How can an antibody grip a surface that mixes oily side chains with polar and charged ones? This site on a bacterial HTH arsR-type domain-containing protein spreads all three across helices, strands and loops. Covering a leucine is generally favorable, but covering a charge costs energy unless something replaces the water around it.

Target sequence: MQTPSTVSNLIAAGFHALSDPLRINILELLRQQELCVCDLCDALSVSQSKLSFHLKTLKDARLVNSRQEGRWIYYGLNIPQFSVLEQYLADYRQHSLISPVRSCCD

Starting antibody Fv: VH: EVQLVQSGAEVKKPGASVKVSCKASGYTLTRHIMHWVRQAPGQGLEWIGGIGHGHFSTKYRRKFQGRVTMTADTSTSTVYMELSSLRSEDTAVYYCTRFQIIKLRANGDYWGQGTLVTVSS VL: DVQVTQSPSSLSASVGDRVTITCRSSQSVQLIENLDLLSWYLHKPGKAPQLLIYGASNRASGVPDRFSGSGSGTDFTLTISSLQPEDFATYYCLQNKDPPFTFGQGTKVEIK

The two are predicted to dock like this:
Amino acid sequence: MQTPSTVSNLIAAGFHALSDPLRINILELLRQQELCVCDLCDALSVSQSKLSFHLKTLKDARLVNSRQEGRWIYYGLNIPQFSVLEQYLADYRQHSLISPVRSCCD
Amino acid sequence: EVQLVQSGAEVKKPGASVKVSCKASGYTLTRHIMHWVRQAPGQGLEWIGGIGHGHFSTKYRRKFQGRVTMTADTSTSTVYMELSSLRSEDTAVYYCTRFQIIKLRANGDYWGQGTLVTVSS
Amino acid sequence: DVQVTQSPSSLSASVGDRVTITCRSSQSVQLIENLDLLSWYLHKPGKAPQLLIYGASNRASGVPDRFSGSGSGTDFTLTISSLQPEDFATYYCLQNKDPPFTFGQGTKVEIK
């Protein structure tokens, strides 16, 4: 069982990571295939140092995984974490349909 | 050099299964989705499905769901497509392919040579 | 599903003619700014399809300069600036943004 602060931190990291247009573009490219840093830099027309910062943010949020193959580091989507964020939002929608508003003293 | 080499032509009866192989050389299977496309006589090109990198997850066109299975063997660098419950309408040339969507360092859209599957009674 | 419609279904042309083929998708195929996942293929009987254009406008390696692609979103064009004898074939557009990936029905280019 995870503590509430651990779950909240991971959820917050996920939505923070998704809040940047460049990181969204990285994720959209990774839907098609695993890509190395060089391929991502070329496709996005950004420097490797700028891209590395954004990839770290995505990886810390567990939205991407990396693997090394020879001298190349490849990034790919971590699909299970997307399901976690999806379910979090879905829980809000489900609760708003079910629960009547009640007083804290009732 | 990247090459995709497919297994040879097959003749099958309705109700049987066929398993087409696609051997990749010149790169590692785990980087790209391998797609399967077919063309029946007198028809256009039709995407069947793909098998992805990582855990080799699969996605199939709905009409093939339940009849098609795609697998990969990294030790032989080979992808397989198996189609079951064959019908005469499944007579087609089947291709394995890697689509190119962006400029890549290892450049290229690669297609296998095609495998003719004939389904006849 | 994303439907992809080519026009015309066939055309007759002479060597040296400028040929234009259009492709319309039922939904935007733009993945990111300046990248639309629309490809053009040349296909001859007995051979594998040959990629001409990827990402709407990018010529594949080894493809002659007479082939060019343009368009964005839902409307795309393949242009052959000066048709050569080897260009008589069937041409397909492909959207490869959203599964199921879909080809246009094809455009047969025939000698006049």
């Amino acid at each position: 069982m995870q503590t509430p602060s651990t779950v909240s931190n991971l959820i917050a990291a996920g939505f923070h990571a998704l809040s940047d247009p460049l990181r969204i573009n990285i994720l959209e490219l990774l839907r098609q295939q695993e890509l190395c840093v060089c391929d991502l830099c070329d496709a996005l027309s950004v420097s490797q140092s700028k891209l590395s910062f954004h990839l770290k943010t995505l990886k810390d949020a567990r939205l991407v995984n990396s693997r090394q193959e020879g001298r190349w580091i490849y990034y790919g989507l971590n699909i299970p974490q997307f399901s976690v964020l999806e379910q979090y939002l879905a829980d809000y929608r489900q609760h708003s349909l079910i629960s009547p508003v009640r007083s804290c003293c009732d | 050099e990247v090459q995709l080499v497919q297994s040879g032509a097959e003749v099958k009866k309705p109700g049987a299964s066929v398993k087409v192989s696609c051997k990749a050389s010149g790169y590692t299977l785990t980087r790209h989705i391998m797609h399967w496309v077919r063309q029946a006589p007198g028809q256009g090109l039709e995407w069947i499905g793909g098998i992805g990198h990582g855990h080799f997850s699969t996605k199939y066109r709905r009409k093939f769901q339940g009849r098609v299975t795609m697998t990969a063997d990294t030790s032989t660098s080979t992808v397989y497509m198996e189609l079951s419950s064959l019908r005469s309408e499944d007579t087609a040339v089947y291709y394995c392919t890697r689509f190119q969507i962006i400029k890549l360092r290892a450049n290229g859209d690669y297609w296998g040579q095609g495998t003719l599957v004939t389904v006849s009674s | 599903d994303v439907q992809v419609t080519q026009s015309p279904s066939s055309l007759s042309a002479s060597v040296g003619d400028r040929v234009t083929i259009t492709c319309r998708s039922s939904q935007s195929v733009q993945l990111i700014e300046n990248l639309d996942l629309l490809s053009w293929y040349l296909h001859k009987p007995g051979k594998a399809p040959q990629l001409l254009i990827y990402g709407a406008s990018n010529r594949a390696s080894g493809v002659p300069d007479r082939f060019s692609g343009s368009g964005s979103g839902t409307d795309f064009t393949l242009t052959i600036s000066s048709l050569q004898p080897e260009d008589f074939a069937t041409y397909y557009c492909l959207q490869n943004k959203d599964p199921p990936f879909t080809f246009g029905q094809g455009t047969k280019v025939e000698i006049k």

All structures and binding effects described here come from a structure prediction model, not from laboratory experiments. Numbering is sequential along each chain. Antibody residues carry VH or VL, and residues without a chain label belong to the target. Each design is built on and compared with the working design, initially the starting Fv, and only improvements carry forward.

Q: What does VH I102D + VL L31H do?

A: Predicted binding is greatly reduced. Beforehand, VH I102 in CDR-H3 rests against target L35 and A43, and VL L31 in CDR-L1 against E28 and L29. Afterward, the antibody cannot be placed reliably. Losing two hydrophobic contacts is a plausible cause, but the mutations' shares cannot be separated.

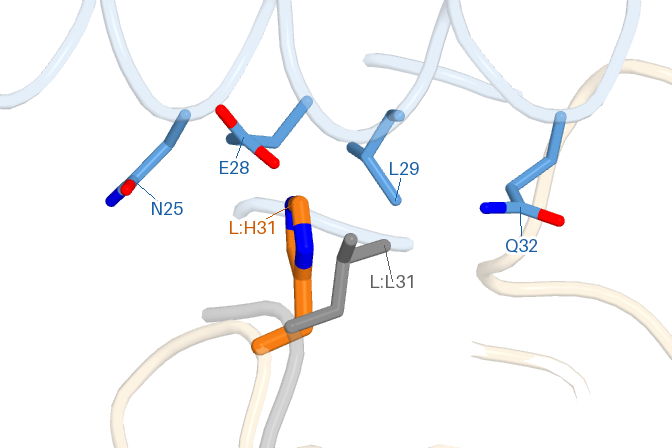
VL L31H, laid onto the earlier design's pose, with the old side chain gray, the new one orange and target N25, E28, L29 and Q32 blue. In every panel, a dashed line is a polar contact in that particular model; the text follows the consensus of the predictions, so the two can differ.

Q: How does VH I33T + VL I32L fare?

A: Predicted binding is essentially unchanged. VH I33 in CDR-H1 only grazes Q32, whereas threonine sits against it and hydrogen bonds to the backbone of target R31 and Q32. In CDR-L1, the new leucine keeps N25 but trades L29 for L44. Extra hydrogen bonds evidently do not guarantee a gain.

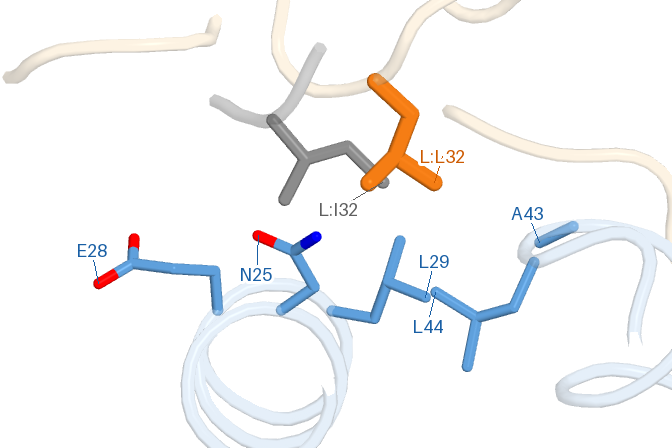
VL I32L with target N25, E28, L29, A43 and L44.

Q: What about VL I32V alone?

A: It is predicted to be roughly neutral. Valine, one carbon smaller, also keeps N25 and exchanges L29 for L44, so one target leucine may substitute for the other here.

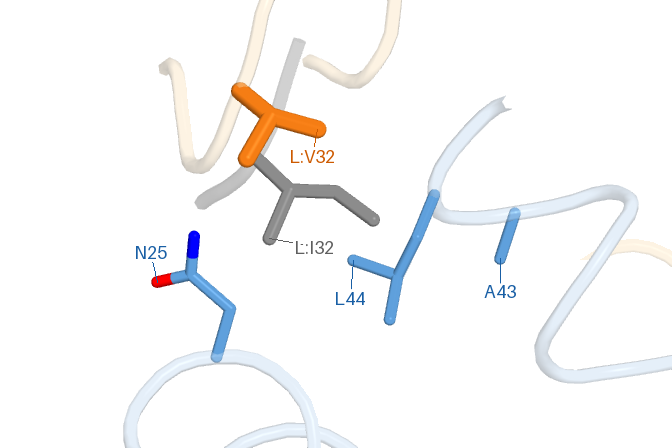
VL I32V with target N25, A43 and L44, the old binder laid onto the new pose.

Q: What follows from VH K103R + VL L35R?

A: Predicted binding stays about the same. The CDR-H3 arginine, like the lysine before it, only skims D39, now along with D42. The CDR-L1 arginine replaces a glancing contact with L29 by lying against A43 and hydrogen bonding to the backbone of D42 and A43. These bonds may only repay the cost of displacing water.

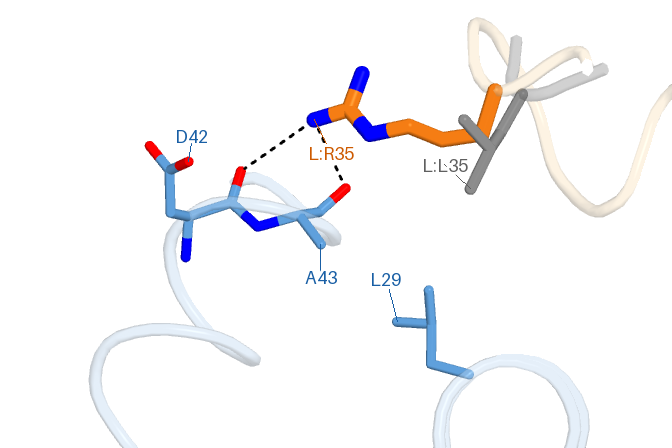
VL L35R with target L29, D42 and A43.

Q: And VL I32V + VL K97R?

A: The pair is predicted to be about neutral. Valine again swaps L29 for L44. In CDR-L3, lysine brushes target R31 and Q32, while arginine forms a salt bridge with E28, without net benefit. The starting Fv remains the working design.

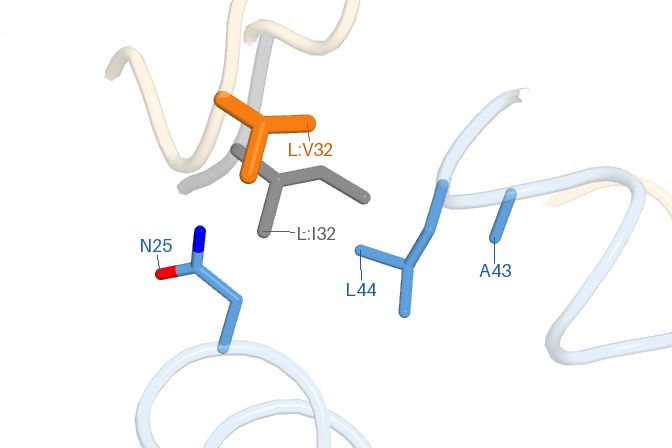
VL I32V near target N25, A43 and L44, with the old binder overlaid on the new pose.

Q: What does VH A106D do?

A: Predicted binding is improved, and this becomes the working design. The CDR-H3 alanine has no lasting target contact, and aspartate lies near D39, a like charge, so local chemistry does not explain the gain. The effect may be indirect: VH R31 settles against E69 while losing its backbone bond to E34, and VL L31 reaches Q32.

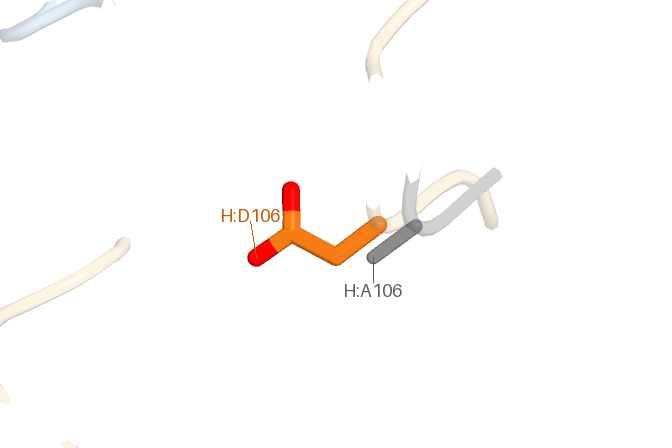
VH A106D, with no target residue close enough to draw.

Q: How does VL I32V fare on this background?

A: It is predicted to be deleterious. The same exchange of L29 for L44 now comes with distant losses, including VH R31 against E69 and VH H53 against E34. A mutation's effect can depend on the rest of the antibody.

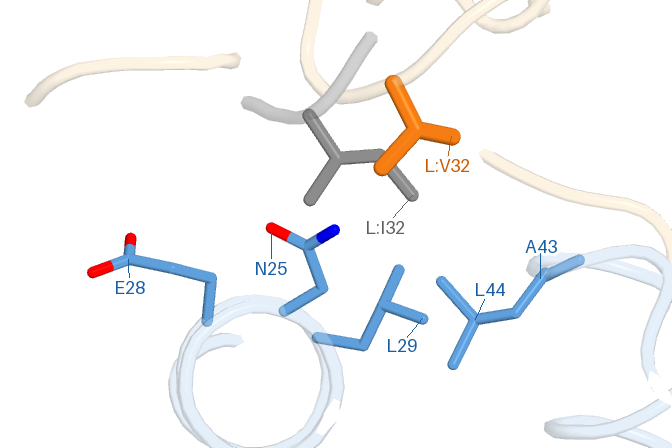
VL I32V with target N25, E28, L29, A43 and L44.

Q: What happens with VH R105N?

A: Predicted binding is reduced. This CDR-H3 arginine lies along C38 and W72, hydrogen bonds to Y74 and makes a backbone hydrogen bond with D39. Asparagine merely brushes C38 and D39, probably being too short to reach the aromatic rings.

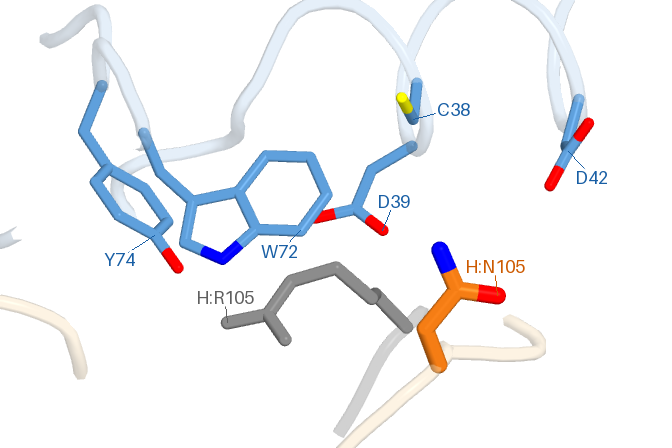
VH R105N with target C38, D39, D42, W72 and Y74.

Q: What about VL L31N?

A: Predicted binding is greatly reduced. Leucine nestles among E28, L29 and Q32, but with asparagine no dependable binding arrangement emerges. The two are similar in size, which suggests that nonpolar character matters here.

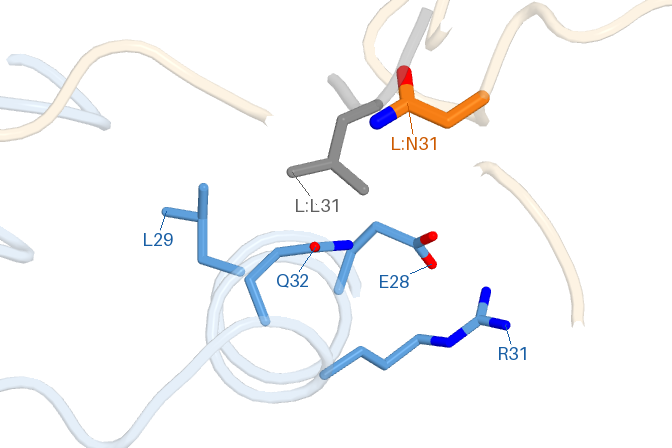
VL L31N with target E28, L29, R31 and Q32.

Q: And VL L31H alone?

A: It is predicted to be deleterious, though less so than asparagine. Histidine retains E28 and L29 and hydrogen bonds to the E28 backbone, but gives up Q32. Elsewhere, VH R105 loses its backbone bond with D39. The polar ring seems only a partial substitute for leucine.

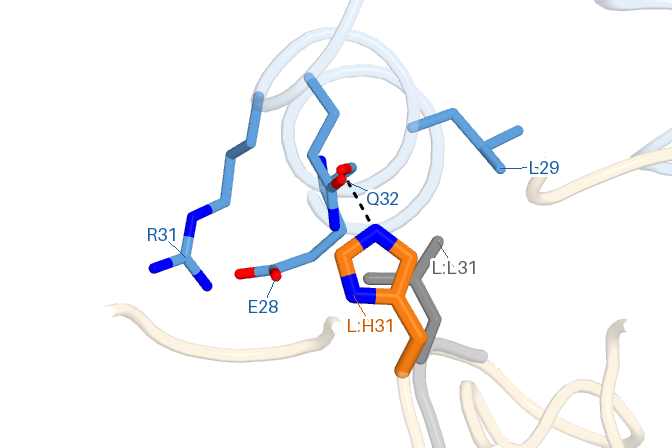
VL L31H with target E28, L29, R31 and Q32.

Q: What does VH I101S do?

A: Predicted binding is reduced. In the working design this CDR-H3 isoleucine only grazes Q32, as does serine, so direct contacts explain little. VH R31 no longer rests against E69, and perhaps the bulkier residue helps position the loops.

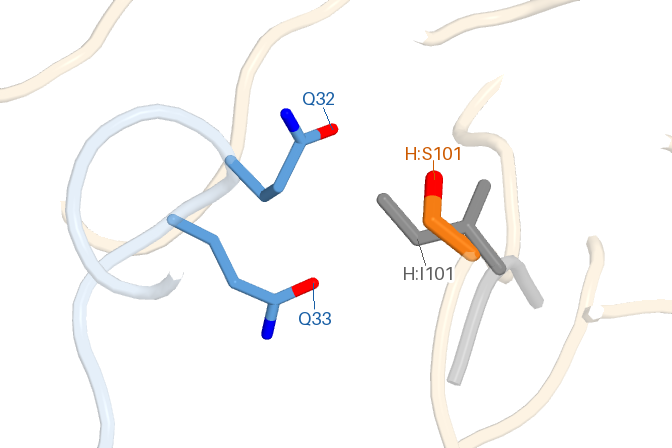
VH I101S with target Q32 and Q33.

Q: How does VH I101N fare?

A: It is also predicted to be deleterious. Asparagine turns the light touch on Q32 into a hydrogen bond, yet VH R31 again loses its packing with E69. Both polar replacements fit a structural role for isoleucine.

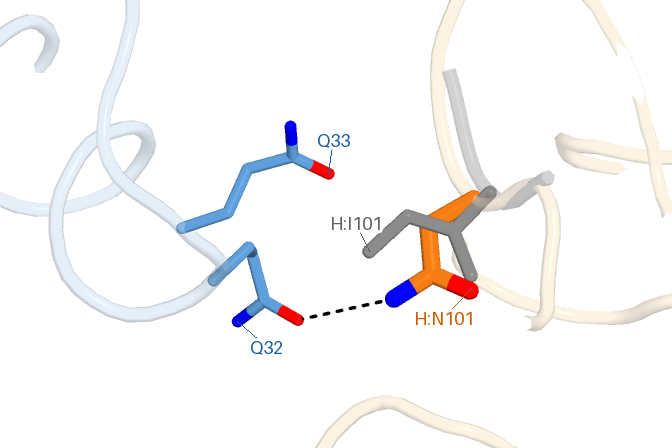
VH I101N with target Q32 and Q33.

Q: What follows from VH L104S + VH R105K?

A: Predicted binding is improved, and both CDR-H3 mutations join the working design. Serine keeps leucine's contact with D39 but releases Q33. Lysine retains W72 and the backbone bond with D39, while dropping C38 and Y74. Meanwhile VH H32 meets Q33 and VH R31 regains its backbone bond to E34. Serine may make room for CDR-H1 while lysine preserves the reach that asparagine lacks, but neither mutation can be credited alone.

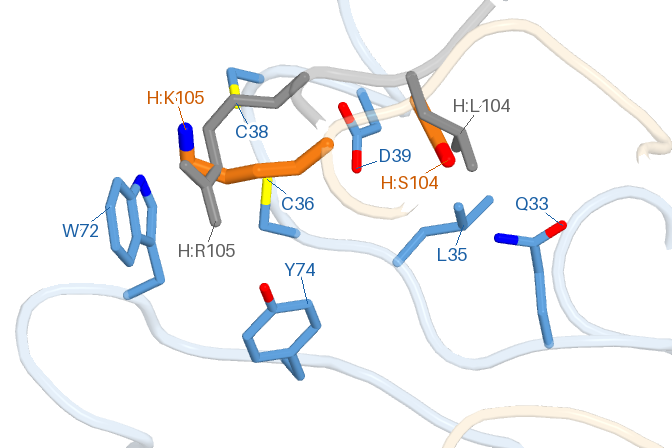
VH L104S + VH R105K with target Q33, L35, C36, C38, D39, W72 and Y74.

Q: What happens with VH S57P?

A: It is predicted to be beneficial and is carried forward. Neither residue at this CDR-H2 position touches the target consistently, but its neighbors gain contacts: VH H55 hydrogen bonds to E34 and the L77 backbone, and VH F56 leans on target R31. VH R31 loses its hydrogen bond to Y74. Proline restricts the backbone and may hold the loop in a useful shape.

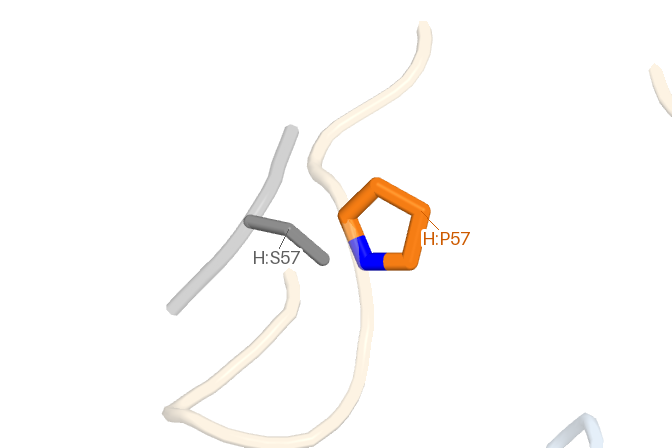
VH S57P, with no target residue near enough to show.

Q: What about VL L31V?

A: Predicted binding is reduced. Leucine spans E28 and L29, whereas valine reaches only E28. A nonpolar side chain apparently also needs sufficient length here.

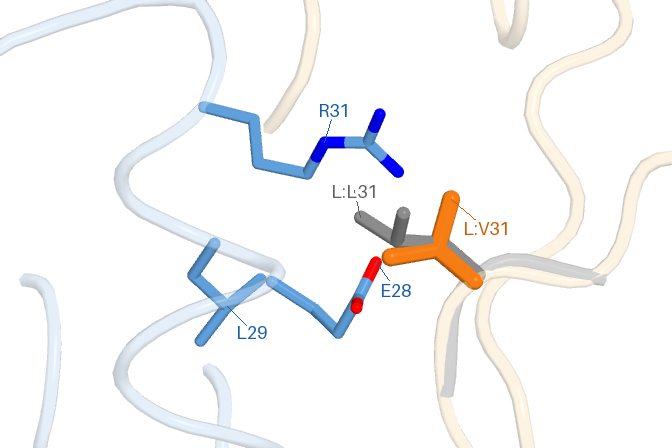
VL L31V with target E28, L29 and R31.

Q: What does VH S104N do?

A: The mutation is predicted to be deleterious. Asparagine keeps serine's contact with D39 and adds a hydrogen bond to it, but VH K105 loses both W72 and its own backbone bond with D39. The new bond seems to come at the neighbor's expense.

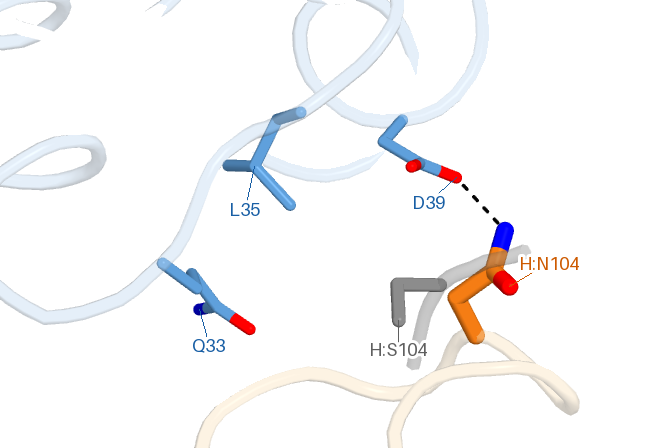
VH S104N with target Q33, L35 and D39.

Q: How does VL L31I fare?

A: Predicted binding is reduced. Isoleucine only skims E28 and L29, where leucine fits closely, and VH H55 loses its bond to the L77 backbone. Since these side chains are isomers, the position of the branch probably matters.

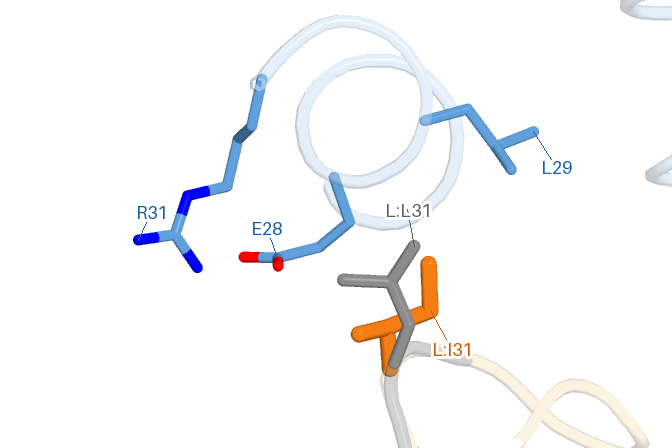
VL L31I with target E28, L29 and R31.

The best design overall carries VH S57P + VH L104S + VH R105K + VH A106D, and its predicted binding is greatly improved over the start, with a confidently modelled interface.

Its sequence: VH: EVQLVQSGAEVKKPGASVKVSCKASGYTLTRHIMHWVRQAPGQGLEWIGGIGHGHFPTKYRRKFQGRVTMTADTSTSTVYMELSSLRSEDTAVYYCTRFQIIKSKDNGDYWGQGTLVTVSS VL: DVQVTQSPSSLSASVGDRVTITCRSSQSVQLIENLDLLSWYLHKPGKAPQLLIYGASNRASGVPDRFSGSGSGTDFTLTISSLQPEDFATYYCLQNKDPPFTFGQGTKVEIK

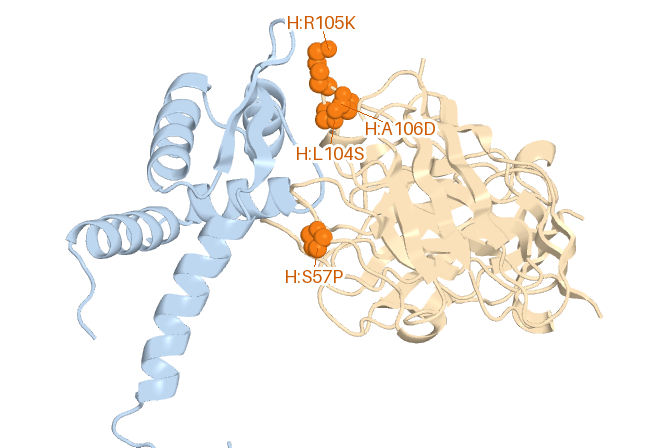
The whole final complex, with the target pale blue, the binder pale orange and side chains that differ from the start as orange spheres.

What does this target want from a binder? Against the helix bearing E28 and L29, the predictions favor VL L31 over every polar, shorter or differently branched replacement tried, with VL I32 alongside reaching N25. In CDR-H3 they favor hydrophobic VH I101 at Q32, small VH S104 at D39 paired with long VH K105 at C36 and W72, and acidic VH D106, whose benefit remains unexplained. Hydrophobic VH I102 covers target L35, although it is never varied alone.

The modelled interface also includes salt bridges from VH R31 to E69 and from VL D98 to target R31. VH P57 appears to help present VH H55 to E34 and L77, and VH F56 to target R31, Q32 and Q33. The predictions argue against trading close nonpolar packing for an isolated hydrogen bond, and against adding a contact that dislodges a neighbor's.